# Reworking an antibody Fv against an HPA2-like acetyltransferase: H: and L: swaps, round by round

The target is a histone acetyltransferase HPA2-like acetyltransferase from Enterobacterales, possibly one domain of it.

Target sequence: MIGSIQLELCQKSNGQNRAEVQKLLVHSSMRRQGIGKRLLSTLEQAALQHRRGLIYLDTQAGSPAEHFYRAQGYRYLGELPDYASSPDGYYYPTAIYYKRLFAVNRVERALAS

Starting binder, VH then VL: VH: DVQLQESGPGLVKPSQSLSLTCTVTGYSISSAYNLNWIRQFPGNKLEWMGYIRIGGSIGYNPSLKSRISITRDTSKNQFFLQLNSVTTEDTATYYCAILDLEFNYWGQGTLVTVSA VL: DIVLTQSPTIMSVSPGEKVTLTCSASSSVDDYGLYWYQQKPGSSPKVWIYSADNLASGVPARFSGSGSGTSYSLTISSMEAEDAASYFCLQSSDFPWTFGGGTKLELK

Every structure and binding outcome here is a computer prediction, not something seen at the bench. H: and L: mark the binder's heavy and light chains, each numbered sequentially along the chain as shown; residues without a prefix belong to the target. Each round swaps residues on the running best, which is replaced only when a variant is predicted to beat it.

The site has two characters. The light chain faces a basic helical patch: L:D30 pairs with R31, L:D31 and L:D53 with R32, and L:Y32 packs on P64, H67 and F68. The heavy chain covers a mixed surface: H:Y33 packs on R70 and Y76, H:I54 on Y76, and H:R53 forms salt bridges with E66 and E79. H:S57 hydrogen-bonds to E79, H:D100 engages H67 and R70, and L:F95 packs on Y92.

## Round 1: H:I54->L, L:D31->E, L:F95->I

In silico, the H:I54->L, L:D31->E, L:F95->I variant's affinity declined sharply relative to the running best. Before the swaps, H:I54 packs on Y76, L:D31 holds S28 and R32, and L:F95 packs on Y92. The variant's pose is too uncertain to read new contacts from. All three swaps are conservative, so one possibility is that this interface is fussy about side-chain shape.

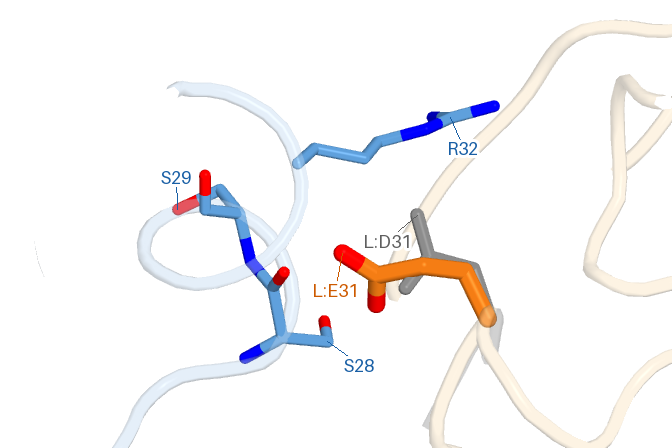
L:D31->E laid onto the earlier design's pose, with target S28, S29 and R32; old side chain gray, new one orange, target residues blue. Throughout, dashed lines are the polar contacts of just the one model drawn; the text follows the consensus of the predictions, so the two can differ.

## Round 2: H:I54->F, L:D30->R, L:S51->T

Entry note: the H:I54->F, L:D30->R, L:S51->T variant of this binder is predicted to bind the target far less tightly than the running best. L:D30 starts out in a salt bridge with R31 while packing on S28 and P64; L:S51 only grazes R32. No reliable pose comes back. The likeliest problem is charge: an arginine at L:30 would face R31 with like charge.

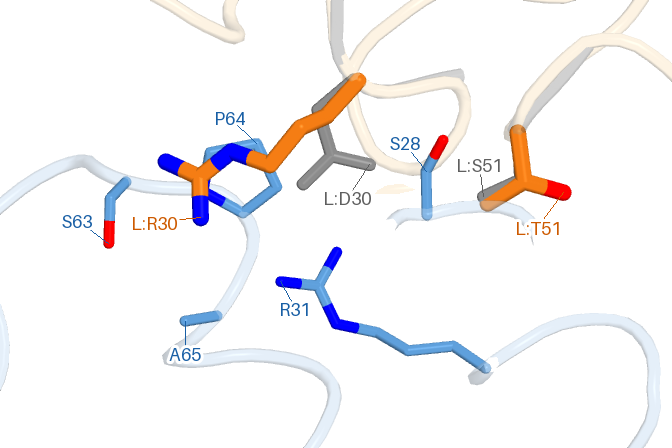
L:D30->R and L:S51->T laid onto the earlier design's pose, with target S28, R31, S63, P64 and A65.

## Round 3: H:Y33->D, L:Y32->Q, L:Y35->N

Binding-wise, the H:Y33->D, L:Y32->Q, L:Y35->N variant is predicted to be severely impaired. H:Y33 had packed on R70 and Y76, and L:Y32 on P64, H67 and F68, with L:Y35 making only slight contact with H67. The model can't place the new side chains with confidence. Three aromatic rings go at once, so lost packing is a reasonable guess, though the blame can't be divided.

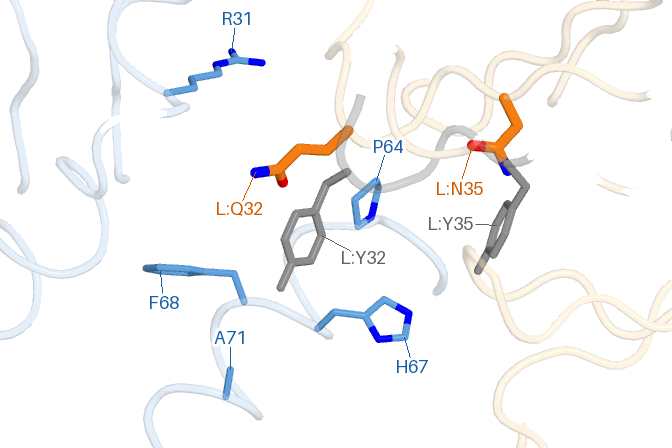
L:Y32->Q and L:Y35->N, with target R31, P64, H67, F68 and A71.

## Round 4: H:S57->R, L:D53->L, L:S92->Q

In this model, H:S57->R, L:D53->L and L:S92->Q together appear to leave the binder worse at binding the target. H:R57 actually gains contacts, trading a hydrogen bond to E79 for a salt bridge and packing on E79, P81 and P93. L:L53 still packs on R32 but loses the salt bridge, and L:Q92 stays peripheral. That lost charge pairing may outweigh the heavy-chain gains.

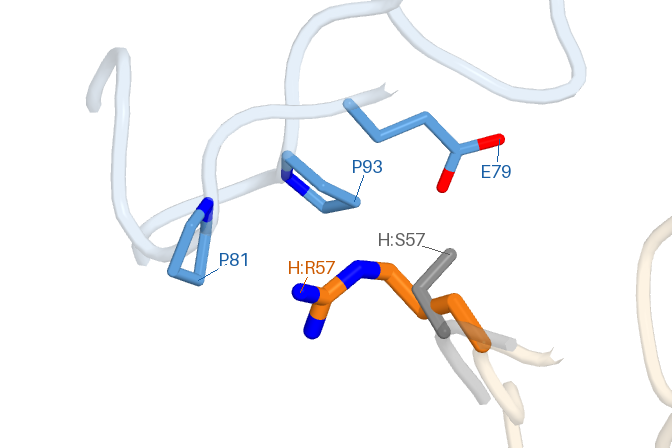
H:S57->R, with target E79, P81 and P93.

## Round 5: L:D31->E, L:S93->W, L:F95->K

annotation // L:D31->E, L:S93->W, L:F95->K // probably a much worse binder, by prediction. The running best has L:D31 on S28 and R32, L:S93 lightly touching P64, and L:F95 packed on Y92. What replaces those contacts is unclear, as the pose isn't trustworthy. Lysine gives up the aromatic ring that met Y92, which may be part of the trouble.

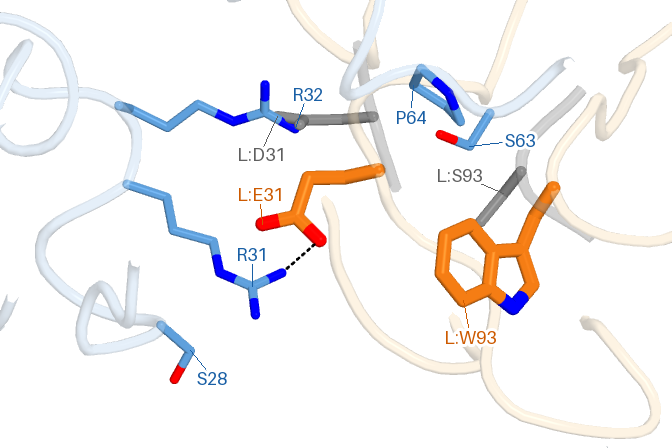
L:D31->E and L:S93->W, with target S28, R31, R32, S63 and P64.

## Round 6: H:R53->Q, L:D30->Y, L:Y32->T

H:R53->Q, L:D30->Y and L:Y32->T on the target: probable large impairment, as modelled. H:R53 had bridged E66 and E79 and packed on A61; L:D30 had paired with R31, and L:Y32 had packed on P64, H67 and F68. The new arrangement can't be resolved. Glutamine and tyrosine are both uncharged, so losing the pairing on both chains is a plausible cause.

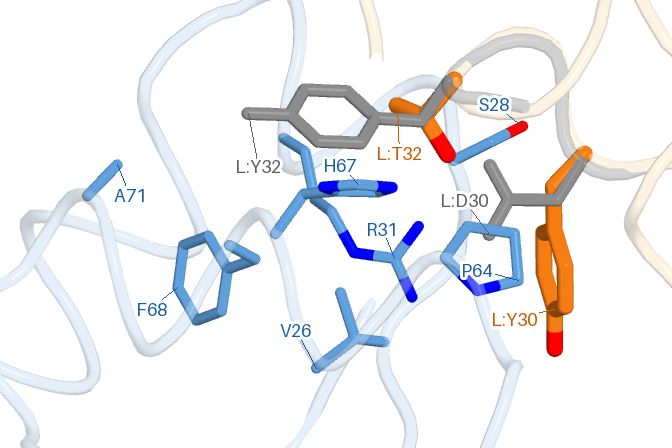
L:Y32->T and L:D30->Y laid onto the earlier design's pose, with target V26, S28, R31, P64, H67, F68 and A71.

## Round 7: H:D100->L, L:V29->Q, L:Y32->E

In silico, the H:D100->L, L:V29->Q, L:Y32->E variant's affinity declined relative to the running best. H:D100 had a hydrogen bond to H67 and a salt bridge with R70; H:L100 merely brushes R70. L:E32 keeps P64 but drops H67 and F68, and L:29 has no steady target contact either way. New contacts from H:Y51 to the backbone of A61 and from L:F95 to Q60 don't make up for it. Leucine can't replace aspartate's polar contacts, which probably costs something.

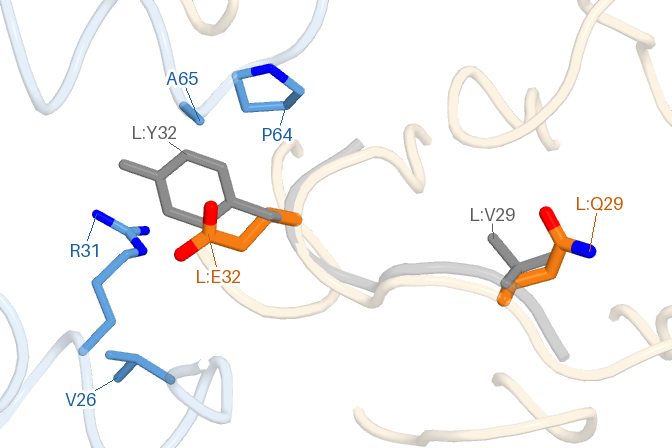
L:Y32->E and L:V29->Q, the old binder laid onto the new pose, with target V26, R31, P64 and A65.

## Round 8: H:Y33->D, H:R53->N, H:G55->S

Entry note: the H:Y33->D, H:R53->N, H:G55->S variant of this binder is predicted to bind the target far less tightly than the running best. These swaps touch the packing of H:Y33 on R70 and Y76, the salt bridges of H:R53 with E66 and E79, and the backbone hydrogen bond from H:G55 to Y76. The resulting pose is too shaky to interpret. Asparagine is neutral and can't pair with the two glutamates, a likely contributor.

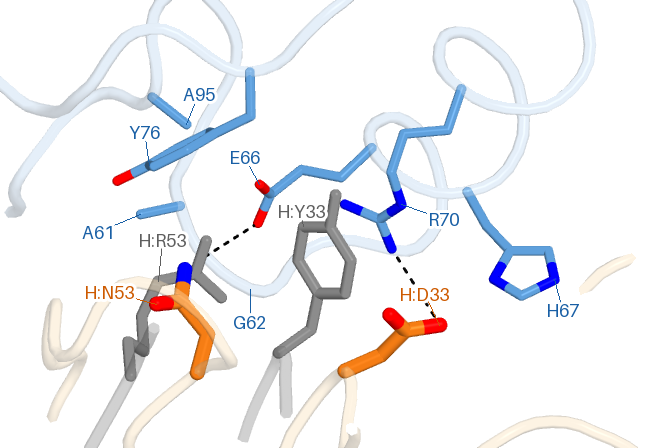
H:R53->N and H:Y33->D, with target A61, G62, E66, H67, R70, Y76 and A95.

## Round 9: L:D31->N, L:A52->F, L:S93->E

Binding-wise, the L:D31->N, L:A52->F, L:S93->E variant is predicted to be essentially unchanged, so the running best stays. L:N31 loses the hydrogen bond to S28 and the salt bridge with R32, keeping only light contact with R31 and R32. Meanwhile L:F52 now packs on R32, where alanine hardly reached; L:E93 sits near P64 much as serine did. The new aromatic packing may offset the lost charge pair.

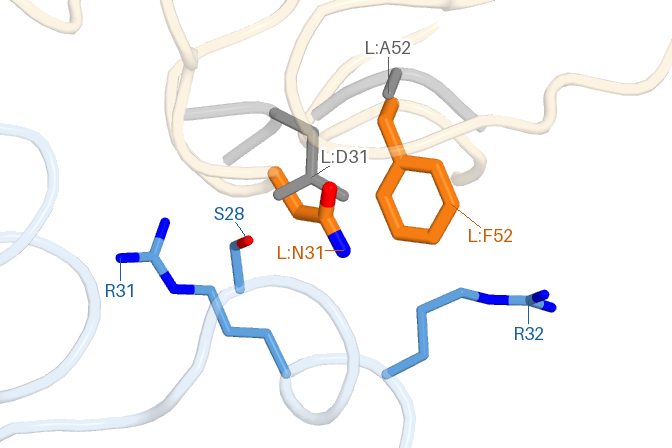
L:D31->N and L:A52->F, with target S28, R31 and R32.

## Round 10: H:I54->T, L:D31->T, L:F95->V

In this model, H:I54->T, L:D31->T and L:F95->V together appear to leave the binder far worse at binding the target. The old contacts are H:I54 on Y76, L:D31 on S28 and R32, and L:F95 on Y92; the new ones can't be called. Threonine and valine are smaller than the isoleucine and phenylalanine they replace, so thinner packing on the two tyrosines is one candidate.

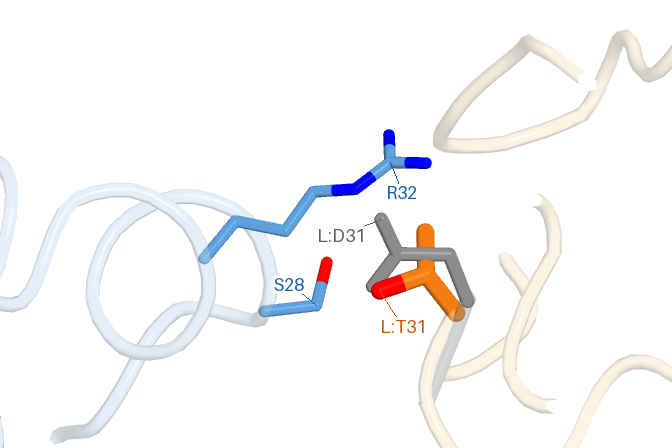
L:D31->T laid onto the earlier design's pose, with target S28 and R32.

## Round 11: L:D30->N, L:S51->I, L:S92->K

annotation // L:D30->N, L:S51->I, L:S92->K // probably a worse binder, by prediction. L:N30 still hydrogen-bonds to R31 but gives up the salt bridge and its packing on S28 and P64. L:I51 gains a backbone hydrogen bond to R32, and L:K92 stays marginal. Nearby, L:Y32 picks up R31 and loses H67. Swapping a charged pair for a neutral contact at R31 may explain part of the drop.

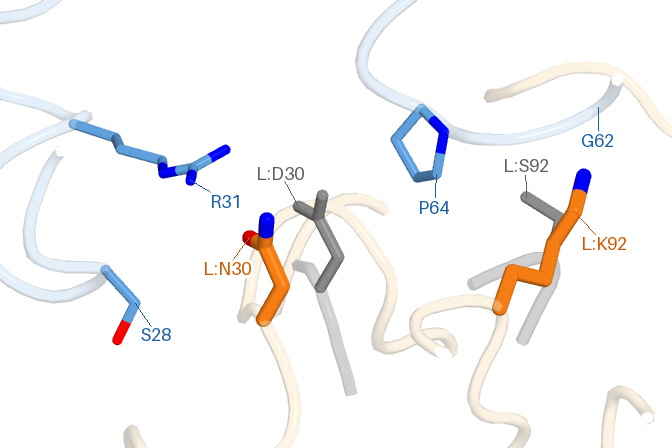
L:D30->N and L:S92->K, with target S28, R31, G62 and P64.

## Round 12: H:Y51->F, L:V29->Y, L:D53->Y

H:Y51->F, L:V29->Y and L:D53->Y on the target: probable improvement, as modelled, and this variant becomes the running best. L:Y53 packs on R32 without aspartate's salt bridge. H:F51 touches A61 and G62 as lightly as before, and L:Y29 has no steady target contact. Elsewhere, H:S57 now packs on P93, H:P62 on Y90, and the backbone of H:Y60 hydrogen-bonds to Y92, while L:Y32 loses H67. An aromatic ring can stack well on arginine, but the contacts don't show which swap helps.

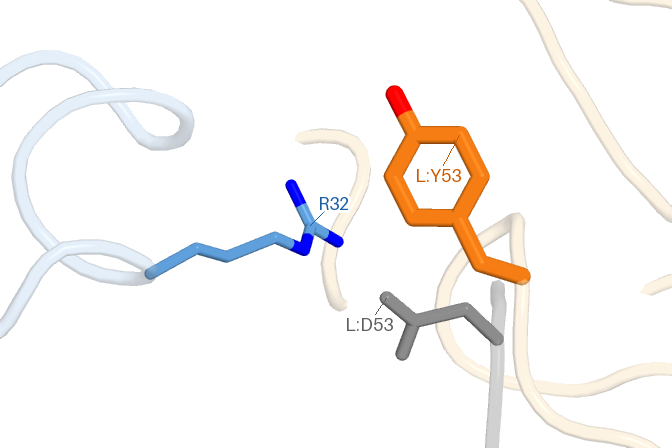
L:D53->Y, with target R32.

## Round 13: H:S57->G, L:G33->S, L:F95->Y

In silico, the H:S57->G, L:G33->S, L:F95->Y variant's affinity declined sharply relative to the running best. H:G57 loses both the hydrogen bond to E79 and the packing on P93. L:Y95 keeps Q60 and Y92 and adds a hydrogen bond to the backbone of A61, and L:S33 packs on P64. On the light chain, though, L:Y32 loses R32, L:D30 loses P64, and L:S51 loses its backbone hydrogen bond to R32. Glycine has no side chain to offer E79, a probable part of the cost.

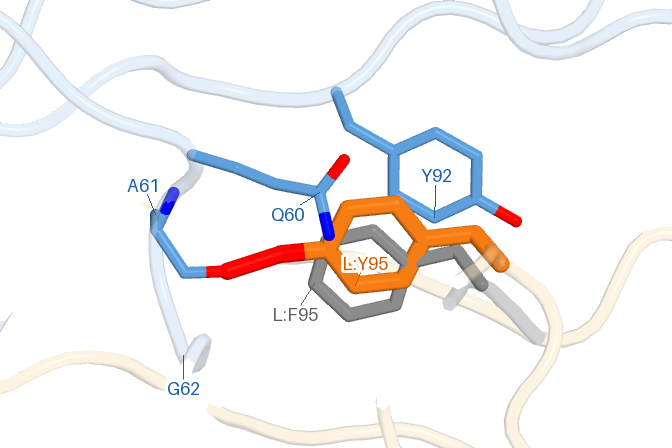
L:F95->Y, with target Q60, A61, G62 and Y92.

## Round 14: H:Y33->H, L:Y53->D, L:F95->I

Entry note: the H:Y33->H, L:Y53->D, L:F95->I variant of this binder is predicted to bind the target far less tightly than the running best. It disturbs H:Y33 on R70 and Y76, L:Y53 on R32, and L:F95 on Q60 and Y92, and no dependable pose follows. L:D53 merely restores the starting residue, so the size of the drop probably owes more to the other two swaps, both of which shrink a large aromatic.

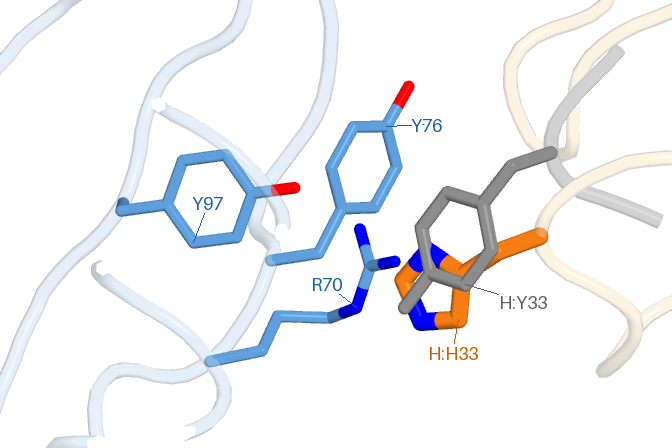
H:Y33->H, with target R70, Y76 and Y97.

## Round 15: L:Y32->L, L:S51->G, L:F95->Y

Binding-wise, the L:Y32->L, L:S51->G, L:F95->Y variant is predicted to be impaired. L:Y32 had packed on S28, R31, R32 and P64; L:L32 keeps only P64. L:G51 loses the backbone hydrogen bond to R32. L:Y95 again gains the backbone of A61, and L:Y53 gains a hydrogen bond to R32, yet neither rescues the variant. The shrunken footprint at L:32 is a fair suspect.

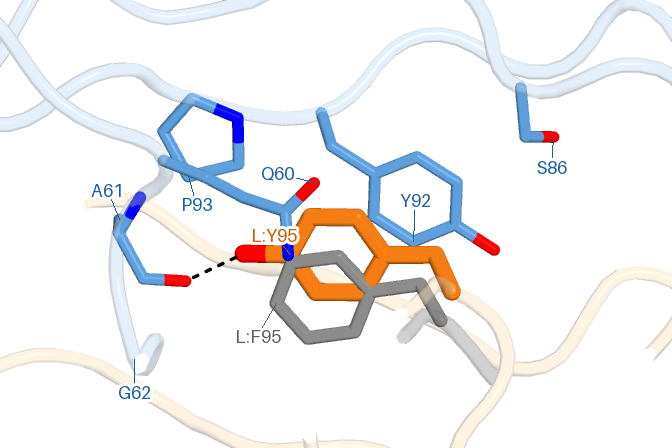
L:F95->Y, with target Q60, A61, G62, S86, Y92 and P93.

## Round 16: H:Y33->H, L:D30->S, L:F95->I

In this model, H:Y33->H, L:D30->S and L:F95->I together appear to leave the binder far worse at binding the target. The contacts at stake are H:Y33 on R70 and Y76, the L:D30 salt bridge with R31, and L:F95 on Q60 and Y92. Once more the pose is unreliable. Serine carries no charge to pair with R31, which likely adds to the loss of aromatic bulk.

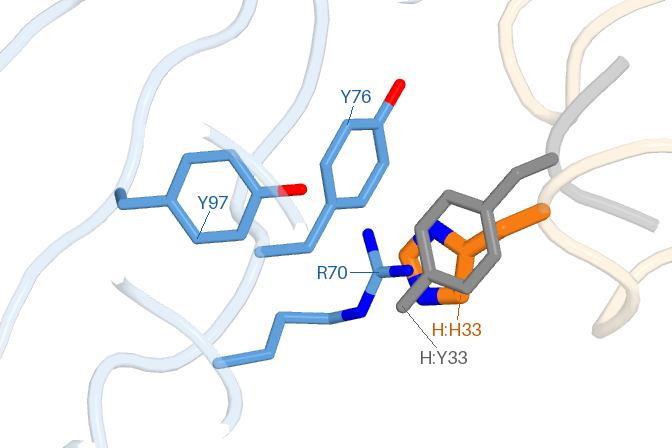
H:Y33->H, with target R70, Y76 and Y97.

## Round 17: H:S57->T, H:L101->E, L:Y53->F

annotation // H:S57->T, H:L101->E, L:Y53->F // probably a better binder, by prediction, and it takes over as the running best. H:T57 keeps the hydrogen bond to E79 and the packing on P93, and adds P81. H:E101 still packs on H67, and L:F53 still packs on R32. H:K65 also now packs on Y90. Threonine's extra methyl group plausibly accounts for the added proline contact; the separate effects of the other two swaps stay unknown.

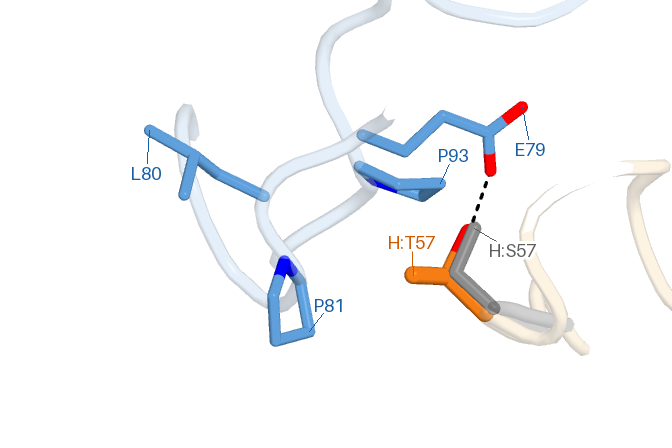
H:S57->T, with target E79, L80, P81 and P93.

## The overall best

The round 17 variant finishes as the overall best, predicted to bind far better than the start. It differs by H:Y51->F, H:S57->T, H:L101->E, L:V29->Y and L:D53->F. Confidence in its modelled interface is moderate.

Final binder, VH then VL: VH: DVQLQESGPGLVKPSQSLSLTCTVTGYSISSAYNLNWIRQFPGNKLEWMGFIRIGGTIGYNPSLKSRISITRDTSKNQFFLQLNSVTTEDTATYYCAILDEEFNYWGQGTLVTVSA VL: DIVLTQSPTIMSVSPGEKVTLTCSASSSYDDYGLYWYQQKPGSSPKVWIYSAFNLASGVPARFSGSGSGTSYSLTISSMEAEDAASYFCLQSSDFPWTFGGGTKLELK

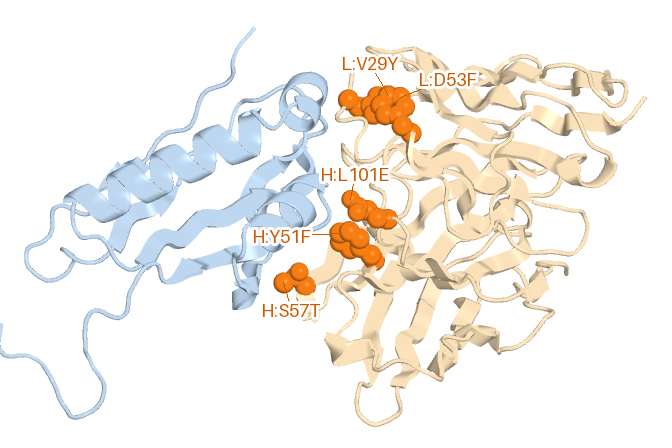
The whole final complex, target pale blue and binder pale orange, with the side chains that differ from the start as orange spheres.

## What this target wants from a binder

On the heavy chain, the predictions favor keeping a tyrosine at H:33 against R70 and Y76: aspartate and histidine both appear only in variants that fall far behind. H:R53 suits the acidic pair E66 and E79, and the neutral swaps tried there fare badly. H:I54 seems intolerant, since leucine, phenylalanine and threonine all sit in large losses. At H:57, a small side chain that reaches E79 and the nearby prolines looks best: threonine is in a winning set, glycine and arginine in losing ones. H:D100 is worth keeping for H67.

On the light chain, the basic patch favors an acid at L:30 for R31; arginine, tyrosine, asparagine and serine all come in losing sets. L:D31 is less clear-cut, because asparagine breaks even alongside L:A52->F, while glutamate and threonine appear in large losses. L:Y32 should stay a broad aromatic. At L:53, an aromatic ring on R32 looks better than leucine and possibly better than aspartate. L:F95 should stay too: isoleucine, valine and lysine accompany large losses, and even tyrosine's extra hydrogen bond never comes with a gain.

Above all, avoid placing positive charge against R31 and R32, stripping charge from H:R53, or trimming the aromatics that cover the site. Because every round combined three swaps, these remain predicted tendencies, and testing the swaps singly would sharpen them.